The surface this antibody covers on its target, a DUF1330 domain-containing protein from Bradyrhizobium, is built from two stretches of chain. One is the N-terminus, where an acidic loop runs into a helix bearing alanines and a methionine. The other lies much later in the sequence and offers a helical leucine flanked by arginines.

The target sequence is: MFVDIDNASLAMAGSSLPGDQPIFMINLLRYRNEALYRDKSELPACSGREAYFTRYVPAFRKIATPQGVRPTWLGSVGALLVAAQGEAWHDAAIVRYPDFATFRAIVLSSDYRREAEPHRLAALADWRLIATTEVQVPADLQPRA

The starting binder, an Fv with heavy-chain and light-chain variable domains, is: VH: QVQLQESGPGLVKPSETLSLTCTVSGFSVSEAIWHWVRQAPGKGLEWLGVIDHLGKTGYNTPFTSRLTISVDTSKNQFSLKLSSVTAADTAVYYCARNGDDAFDHWGQGTLVTVSS VL: EIVLTQSPDFQSVTPKEKVTITCRASQSVNDFLHWYQQKPDQSPKLLIKHASTLESGIPSRFSGSGSGTDFTLTINSLEAEDAATYYCQQSLDFPLTFGQGTKLEIK

Here is the predicted structure of the unmutated complex.
């Protein structure tokens, strides 16, 4: 179960990723059946999925959209065709950041950690967050119209 | 129930390589981020470096040319090698687990003395 | 490099008294500051993470406060077993750094 972002991972990634390219952040998401807040919450009880989309996403967008962050794709997982035994995911998403420094600044900010992060932690039972840069598909692998 | 145990020679000659191993039990070495920290006698704590679950490393600036941290998943261990040692490298060496940005589990420490 | 300066370096304290140790960072570390206790001939032990979160199994007489550059570790009603050296440590950015330590002794 991996739901936290470690600052050590952020620091190492910042030195190995291109500094001036968009980052396409691949998310694999598994929601809790019921959202579970670390500190006692006065918010109404809800499912993890509800907490994610009605609490986390709005808080995240408020912080991130002004910085040029945008979702590019969201998919519902229908099947895991090749995966470890017991692996399970509900949704997958791709979010585009202008660069990795923008991502790091958002997740380290006091606004994110106060307003968004508690909802992500309450919503998710498991998570993968994978930073990628876009590459062109080689011409010999593309169908021609 | 996570336990870390340092092992290696307690005496190393100047100019040689200090080599230590941290054996992890109760947790998979491939599922966390691991650090080395040292403490010279009577002195404070000094961070040496880190290795993540992908094998990527980060080292404190004075050690960049002499320090190698590695992981052996088959033995559930991670290791430190410090080359070209001097008396200034005499210290207690600790391995530690990264948990929620802090060092939540520490080995017992092993004293390494650099002496002729 | 983020330098952490603790105060005082040394304090001789009476049991049952309130003890305050400070840590000042050379630049903001937000709340990425942690406190450790180290007794003689022992490994450090995590007390407080993220400035104010008490680690599981640590007595409630320990508390932490602060954010940004100024942080405080407080021991309410000191016990004899609290005689130790205390370190702050920042985890915001590399290199990870510790304060120089504060040694508490019992009068």
């Amino acid at each position: 179960m991996f739901v936290d972002i470690d600052n050590a991972s952020l620091a190492m990634a910042g030195s190995s990723l291109p500094g001036d390219q968009p980052i396409f952040m691949i998310n694999l998401l598994r929601y809790r059946n019921e959202a579970l807040y670390r500190d006692k919450s006065e918010l109404p009880a809800c499912s993890g999925r509800e907490a994610y989309f009605t609490r986390y996403v709005p808080a995240f967008r408020k912080i991130a959209t002004p910085q040029g962050v945008r979702p590019t794709w969201l998919g519902s997982v229908g099947a895991l065709l090749v995966a470890a035994q017991g692996e399970a995911w509900h949704d997958a998403a791709i979010v585009r950041y202008p660069d990795f420094a923008t991502f790091r600044a958002i997740v380290l900010s006091s606004d994110y950690r106060r307003e968004a992060e508690p909802h992500r932690l309450a919503a998710l039972a498991d998570w993968r967050l994978i930073a990628t840069t876009e590459v062109q598909v080689p011409a010999d692998l593309q169908p021609r119209a | 129930q996570v336990q870390l145990q340092e092992s290696g020679p307690g005496l190393v000659k100047p100019s040689e390589t200090l080599s230590l191993t941290c054996t992890v039990s109760g947790f998979s070495v491939s599922e966390a981020i691991w650090h080395w920290v040292r403490q010279a006698p009577g002195k404070g704590l000094e961070w040496l470096g880190v290795i993540d679950h992908l094998g990527k490393t980060g080292y404190n600036t004075p050690f960049t040319s002499r320090l190698t941290i590695s992981v052996d998943t088959s033995k559930n261990q991670f290791s430190l090698k410090l080359s070209s040692v001097t008396a200034a490298d005499t210290a207690v060496y600790y391995c530690a687990r990264n948990g929620d940005d802090a060092f939540d589990h520490w080995g017992q420490g092993t004293l390494v003395t650099v002496s002729s | 490099e983020i330098v952490l300066t603790q105060s005082p370096d040394f304090q001789s304290v009476t049991p049952k008294e309130k003890v305050t140790i400070t840590c000042r960072a050379s630049q903001s570390v937000n709340d990425f500051l942690h406190w450790y206790q180290q007794k003689p001939d022992q490994s450090p032990k995590l007390l407080i993470k993220h400035a104010s979160t008490l680690e599981s199994g640590i007595p409630s007489r320990f508390s932490g406060s602060g954010s940004g550059t100024d942080f405080t570790l407080t021991i309410n009603s000191l016990e004899a077993e609290d005689a130790a050296t205390y370190y702050c440590q920042q985890s915001l950015d590399f290199p990870l750094t510790f304060g120089q330590g504060t040694k508490l002794e019992i009068k």

All structures and binding outcomes here are computer predictions, with nothing measured. Numbering runs sequentially along each chain and follows no antibody scheme. Binder residues are labelled heavy-chain or light-chain, and unlabelled numbered residues belong to the target.

At the start, heavy-chain I33 rests against D6 and A8, heavy-chain V50 and D52 meet M12, and light-chain F94 lies across A8, A11 and M12. Heavy-chain D101 and light-chain S91 hydrogen-bond with N7. On the later stretch, light-chain F32 covers L108 and R113, while light-chain D31 and D93 form salt bridges with R113 and R104, respectively. Each round mutates the parent, meaning the best design so far, and is judged against it.

Round 1 combines heavy-chain D100T with light-chain D31K, and predicted affinity sinks below the parent's. The variant cannot be placed reliably, so we reason from the old contacts. Threonine removes a negative charge near D4, which looks harmless, but lysine puts a positive charge where an aspartate paired with R113. That reversal is the likelier cause, and the parent stays.

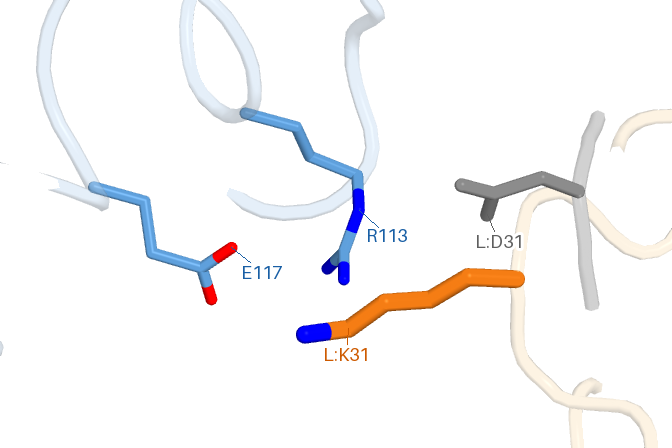
Light-chain D31K beside R113 and E117, with the old side chain gray, the new one orange and target residues blue. Throughout, dashed lines are the polar contacts of just the one model drawn; only those that persist from model to model count as bonds in the text.

In round 2, for heavy-chain D101A with light-chain L92V, computed affinity declines. Again there is no dependable structure. Heavy-chain D101 sits near the like-charged D6, but it also hydrogen-bonds to the N7 backbone, which an alanine side chain cannot do. Light-chain L92 leans on L108 and bonds to R104 through its backbone, and the shorter, branched valine may fit less well. Either mutation could be responsible.

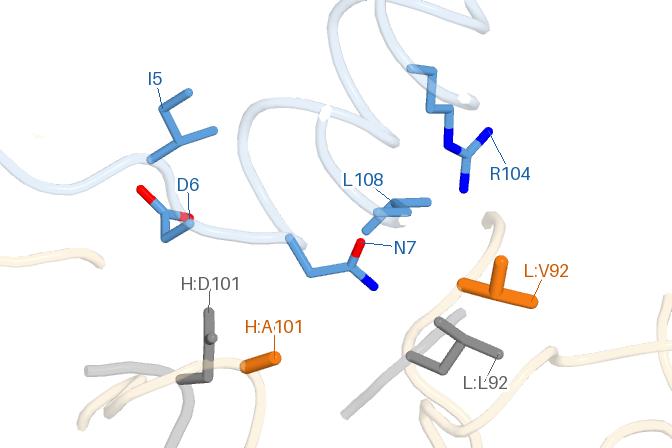
Light-chain L92V and heavy-chain D101A with D6, N7, R104 and L108.

Round 3, heavy-chain H53R with light-chain L96Y, produces tighter predicted binding than the parent. The CDR-H2 histidine only grazes S9, whereas arginine reaches F2 and forms a salt bridge with D6, a natural match for an acidic loop. In CDR-L3, tyrosine replaces an unengaged leucine, settling against A8 and hydrogen-bonding to its backbone. Light-chain F32 loses touch with R113, but the gains apparently outweigh that, and both mutations are carried forward.

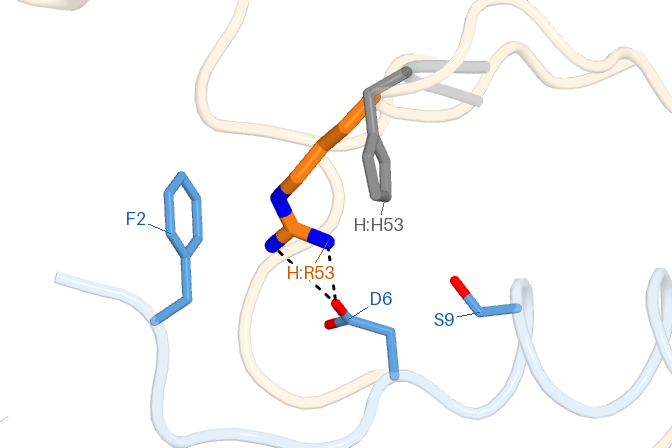
Heavy-chain H53R with F2, D6 and S9.

Round 4 tries heavy-chain D52W with light-chain F32W, and expected affinity falls far below the parent's. The aspartate was already against M12, and the phenylalanine against N7 and L108. Tryptophan may be too bulky for one or both sites, although no trustworthy structure is available to check.

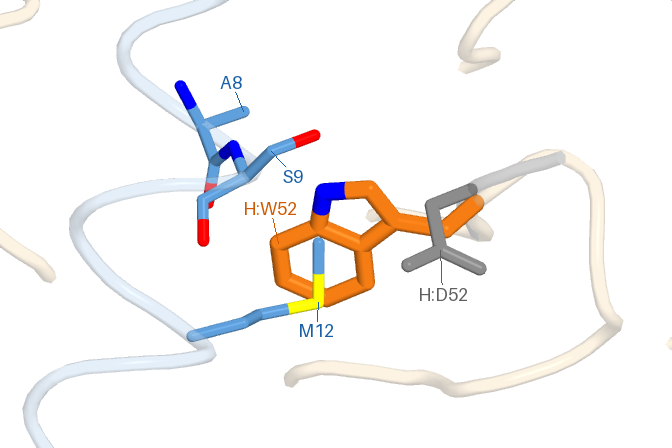
Heavy-chain D52W, laid onto the parent's pose, with A8, S9 and M12.

In round 5, for heavy-chain N98F with light-chain Y96V, modelled affinity declines steeply. Valine cannot supply the tyrosine's hydrogen bond to A8, and phenylalanine brings a large ring to a CDR-H3 site already skimming D6 and A8. Lost contact and crowding are both plausible, but the variant's placement is uncertain.

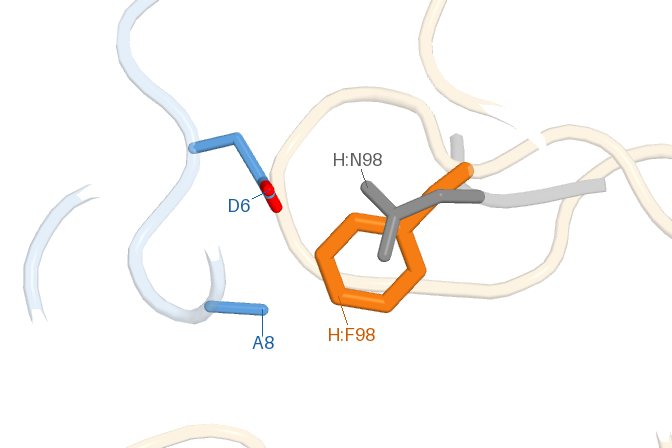
Heavy-chain N98F beside D6 and A8.

Round 6, heavy-chain G58K/D100K, gives tighter computed binding. Heavy-chain K100 forms a salt bridge with D4 where the aspartate had no stable partner, though it also approaches the positive R38. Heavy-chain K58 merely brushes M12 and S15, little more than glycine did, and light-chain Y96 loses its hold on A8. Better charge matching with the acidic loop is a reasonable inference, but the mutations are not tested separately. Both join the parent.

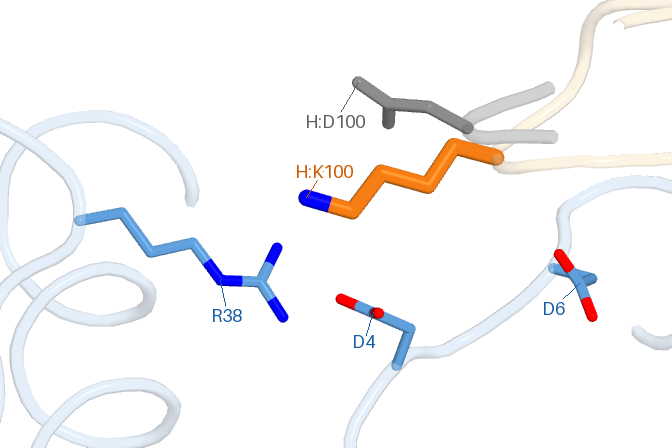
Heavy-chain D100K with D4, D6 and R38.

In round 7, the heavy-chain K58H/G99Y variant's predicted affinity drops below the parent's. Histidine sits more firmly on M12 than lysine did, while tyrosine, like the glycine it replaces, finds no lasting contact. Light-chain F94 also comes away from A8. That loss, or the reduced positive charge, may offset the new packing.

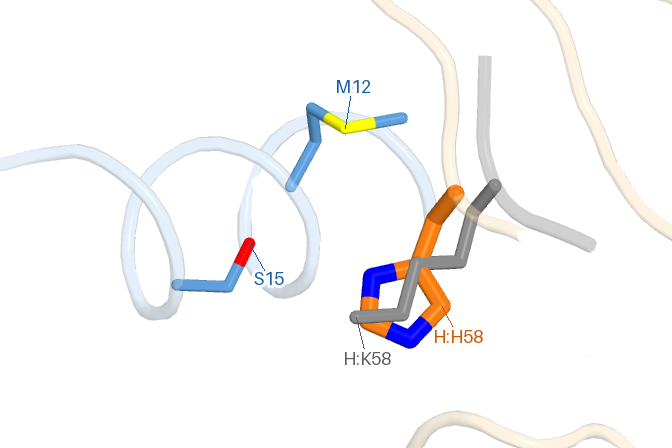
Heavy-chain K58H near M12 and S15.

In round 8, for heavy-chain E31R/G99Y, computed affinity holds about steady. In CDR-H1, glutamate's packing against F2 is traded for a hydrogen bond from arginine to the M1 backbone, and the tyrosine again has no regular partner. The exchange looks roughly even, so the parent is kept.

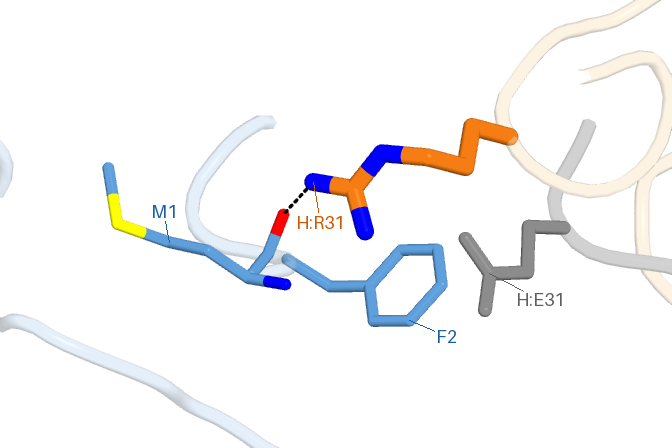
Heavy-chain E31R beside M1 and F2.

Round 9, light-chain D31Q/F32Y, produces looser modelled binding. Tyrosine keeps the ring's contacts with N7 and L108 and adds a hydrogen bond to R113, but glutamine gives up the salt bridge and scarcely reaches that arginine. A neutral hydrogen bond seems a poor substitute for the charged pair.

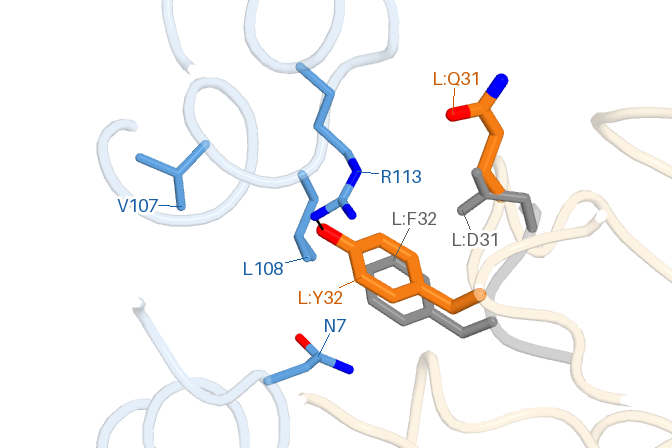
Light-chain D31Q/F32Y with N7, V107, L108 and R113.

Round 10 brings heavy-chain E31R/K56R/G99Y together with light-chain D93N, and predicted affinity rises above the parent's. The contacts do not explain why. Heavy-chain R31 trades packing on F2 for a faint touch of M1, heavy-chain R56 skims S9, M12 and A13 where lysine skimmed M12 and S16, and heavy-chain Y99 just reaches R38. Light-chain N93 even surrenders the salt bridge to R104, so that pairing appears dispensable in this setting. All four mutations are carried forward.

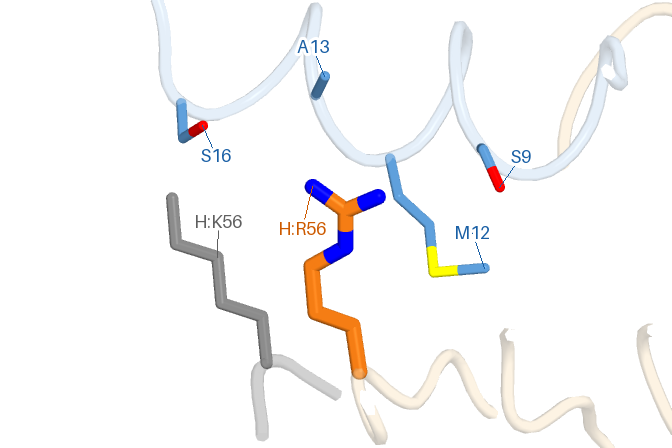
Heavy-chain K56R with S9, M12, A13 and S16.

In round 11, for heavy-chain I33L/R56G, expected affinity declines sharply. Leucine keeps the isoleucine's contact with A8 but loses D6, and light-chain F94 slips off A8. Glycine retains only a slight touch of M12. Leucine and isoleucine differ only in branching, so exact shape may matter here, though removing the arginine could also contribute.

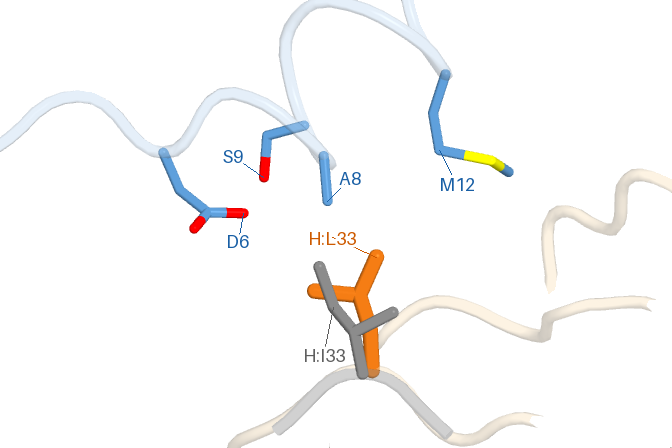
Heavy-chain I33L, with the parent laid onto the new pose, near D6, A8, S9 and M12.

Round 12, heavy-chain R53S/Y99S with light-chain F32Y/F94V, yields looser predicted binding. The serines abandon the D6 salt bridge and the glancing contact with R38. Valine reaches only A11, where phenylalanine also covered A8 and M12. Light-chain Y32 stays on L108 and bonds to its backbone, but leaves N7. New contacts appear from heavy-chain R56 to M12, heavy-chain K58 to S15 and heavy-chain N98 to D6, apparently without repaying the losses.

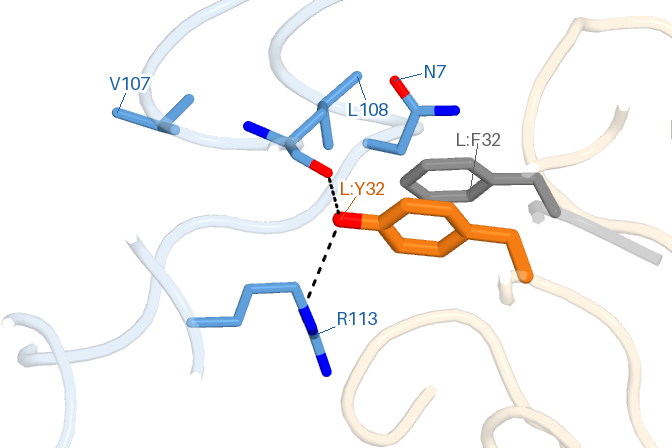
Light-chain F32Y with N7, V107, L108 and R113.

In round 13, the heavy-chain R56P/Y99D variant's computed affinity sinks below the parent's. Only marginal contacts disappear, with proline still grazing M12 and aspartate engaging nothing. Heavy-chain R31 even gains packing against F2, and heavy-chain R53 a hydrogen bond to S9. The cause may lie beyond the contacts, in proline's restricted backbone or a more negative binder facing the acidic loop.

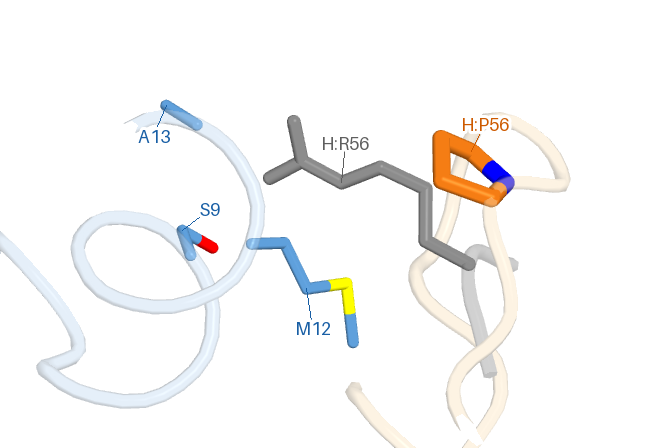
Heavy-chain R56P near S9, M12 and A13.

In round 14, for heavy-chain R53H/R56K/K58F with light-chain Y96L, modelled affinity declines greatly. Three of these mutations restore starting residues. Histidine loses the D6 salt bridge, leucine loses the tyrosine's light touch on N7 and A8, and heavy-chain I33 parts from D6. In return, lysine bonds to S16, phenylalanine lies against S15, heavy-chain R31 meets F2, and the backbones of heavy-chain K100 and D101 bond to D6. As in round 12, the missing salt bridge is a suspect, though it is not isolated.

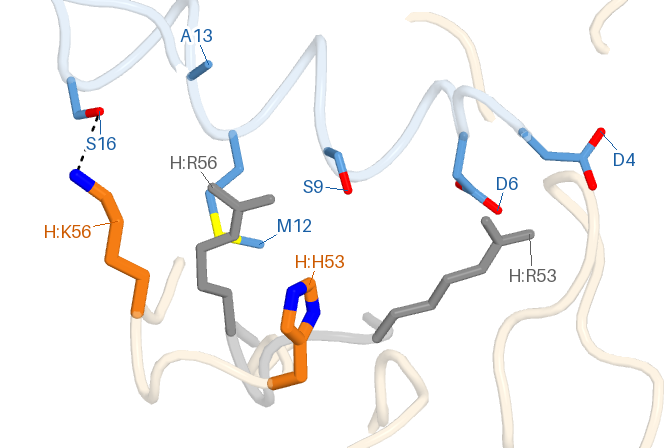
Heavy-chain R53H/R56K with D4, D6, S9, M12 and S16.

Round 15, heavy-chain Y99H with light-chain D31A, produces far looser computed binding. Histidine gives up only a passing contact with R38, and heavy-chain R56 moves against M12. Alanine, however, removes the salt bridge to R113. Read alongside rounds 1 and 9, this points to the lost aspartate as the main cost.

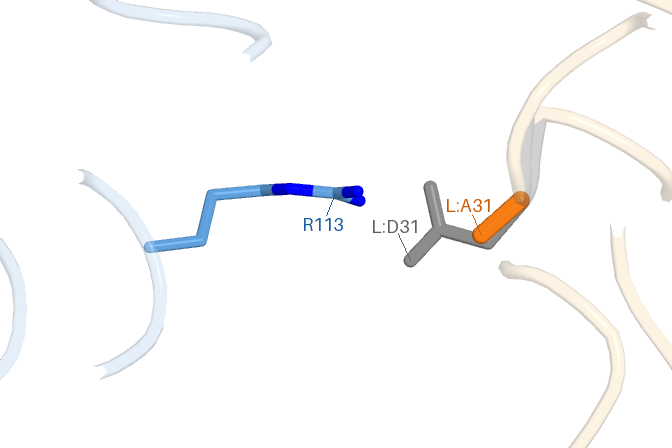
Light-chain D31A beside R113, with the parent laid onto the new pose.

Round 16 combines heavy-chain D52P/D101S with light-chain D31E/L92F, and expected affinity falls far below the parent's. The replaced residues span the interface: heavy-chain D52 meets M12, heavy-chain D101 and light-chain L92 bond with N7, the latter also with R104, and light-chain D31 pairs with R113. Glutamate preserves the charge at greater length, but with no credible structure and so many changes, its own effect is unknown.

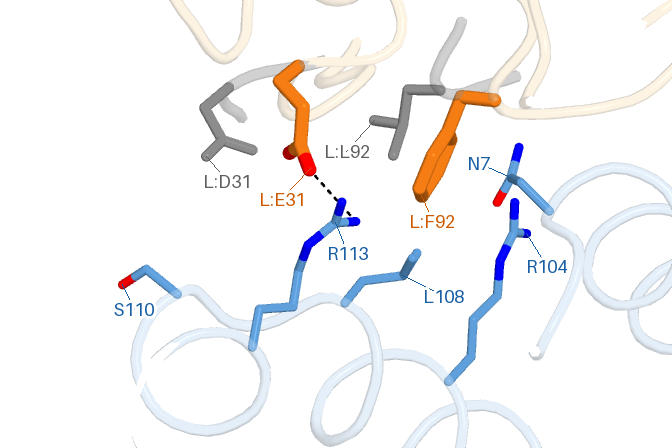
Light-chain D31E/L92F with N7, R104, L108 and R113.

In round 17, for heavy-chain D52E with light-chain S91E, predicted affinity declines steeply. The new residues keep the old packing against M12 and the backbone bond to N7, respectively. Heavy-chain R56 even gains M12, and heavy-chain K100 gains D4 and D6, so the contacts leave the drop unexplained. One possibility is that longer acidic side chains are costly to strip of water and accommodate here.

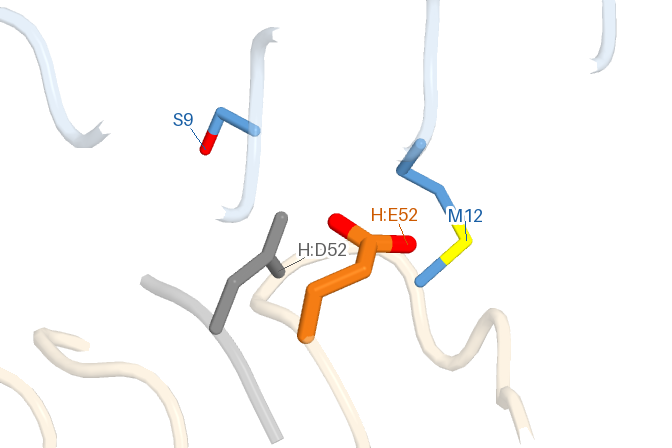
Heavy-chain D52E beside S9 and M12.

The best design overall comes from round 10, carrying heavy-chain E31R/H53R/K56R/G58K/G99Y/D100K and light-chain D93N/L96Y. It is predicted to bind far better than the start, with moderate confidence in the modelled interface.

Its sequence is: VH: QVQLQESGPGLVKPSETLSLTCTVSGFSVSRAIWHWVRQAPGKGLEWLGVIDRLGRTKYNTPFTSRLTISVDTSKNQFSLKLSSVTAADTAVYYCARNYKDAFDHWGQGTLVTVSS VL: EIVLTQSPDFQSVTPKEKVTITCRASQSVNDFLHWYQQKPDQSPKLLIKHASTLESGIPSRFSGSGSGTDFTLTINSLEAEDAATYYCQQSLNFPYTFGQGTKLEIK

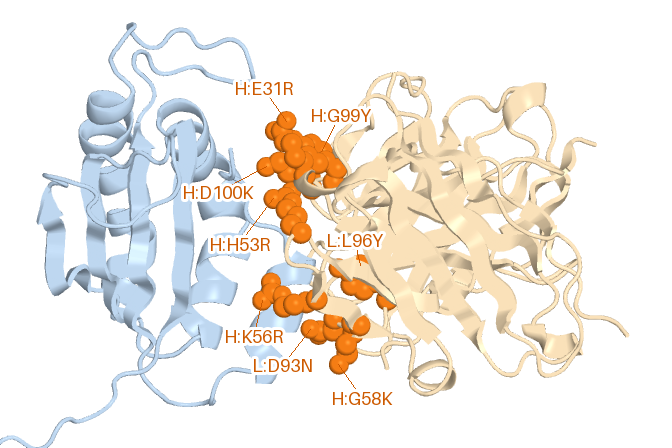
The whole final complex, with the target pale blue, the binder pale orange and side chains that differ from the start as orange spheres.

Against this target, the predictions favor charges matched to each patch: an aspartate at light-chain 31 for R113, an arginine at heavy-chain 53 for D6, and a generally more positive heavy chain. Lysine at heavy-chain 100 fits that trend, although its bridge to D4 does not persist in the final model. An acid facing R104 appears optional.

They also favor keeping the original packing, with heavy-chain I33 against D6 and A8, heavy-chain V50 and D52 against M12, and phenylalanines at light-chain 32 and 94 over L108 and the N-terminal helix. Heavy-chain D101 and the backbones of light-chain S91 and L92 supply the hydrogen bonds around N7. Since every round changes several residues, these preferences remain inferences. On that evidence, avoid neutralizing or reversing light-chain D31, shortening heavy-chain R53 or light-chain F94, reshaping heavy-chain I33, and putting larger side chains at heavy-chain 52, heavy-chain 98 or light-chain 91.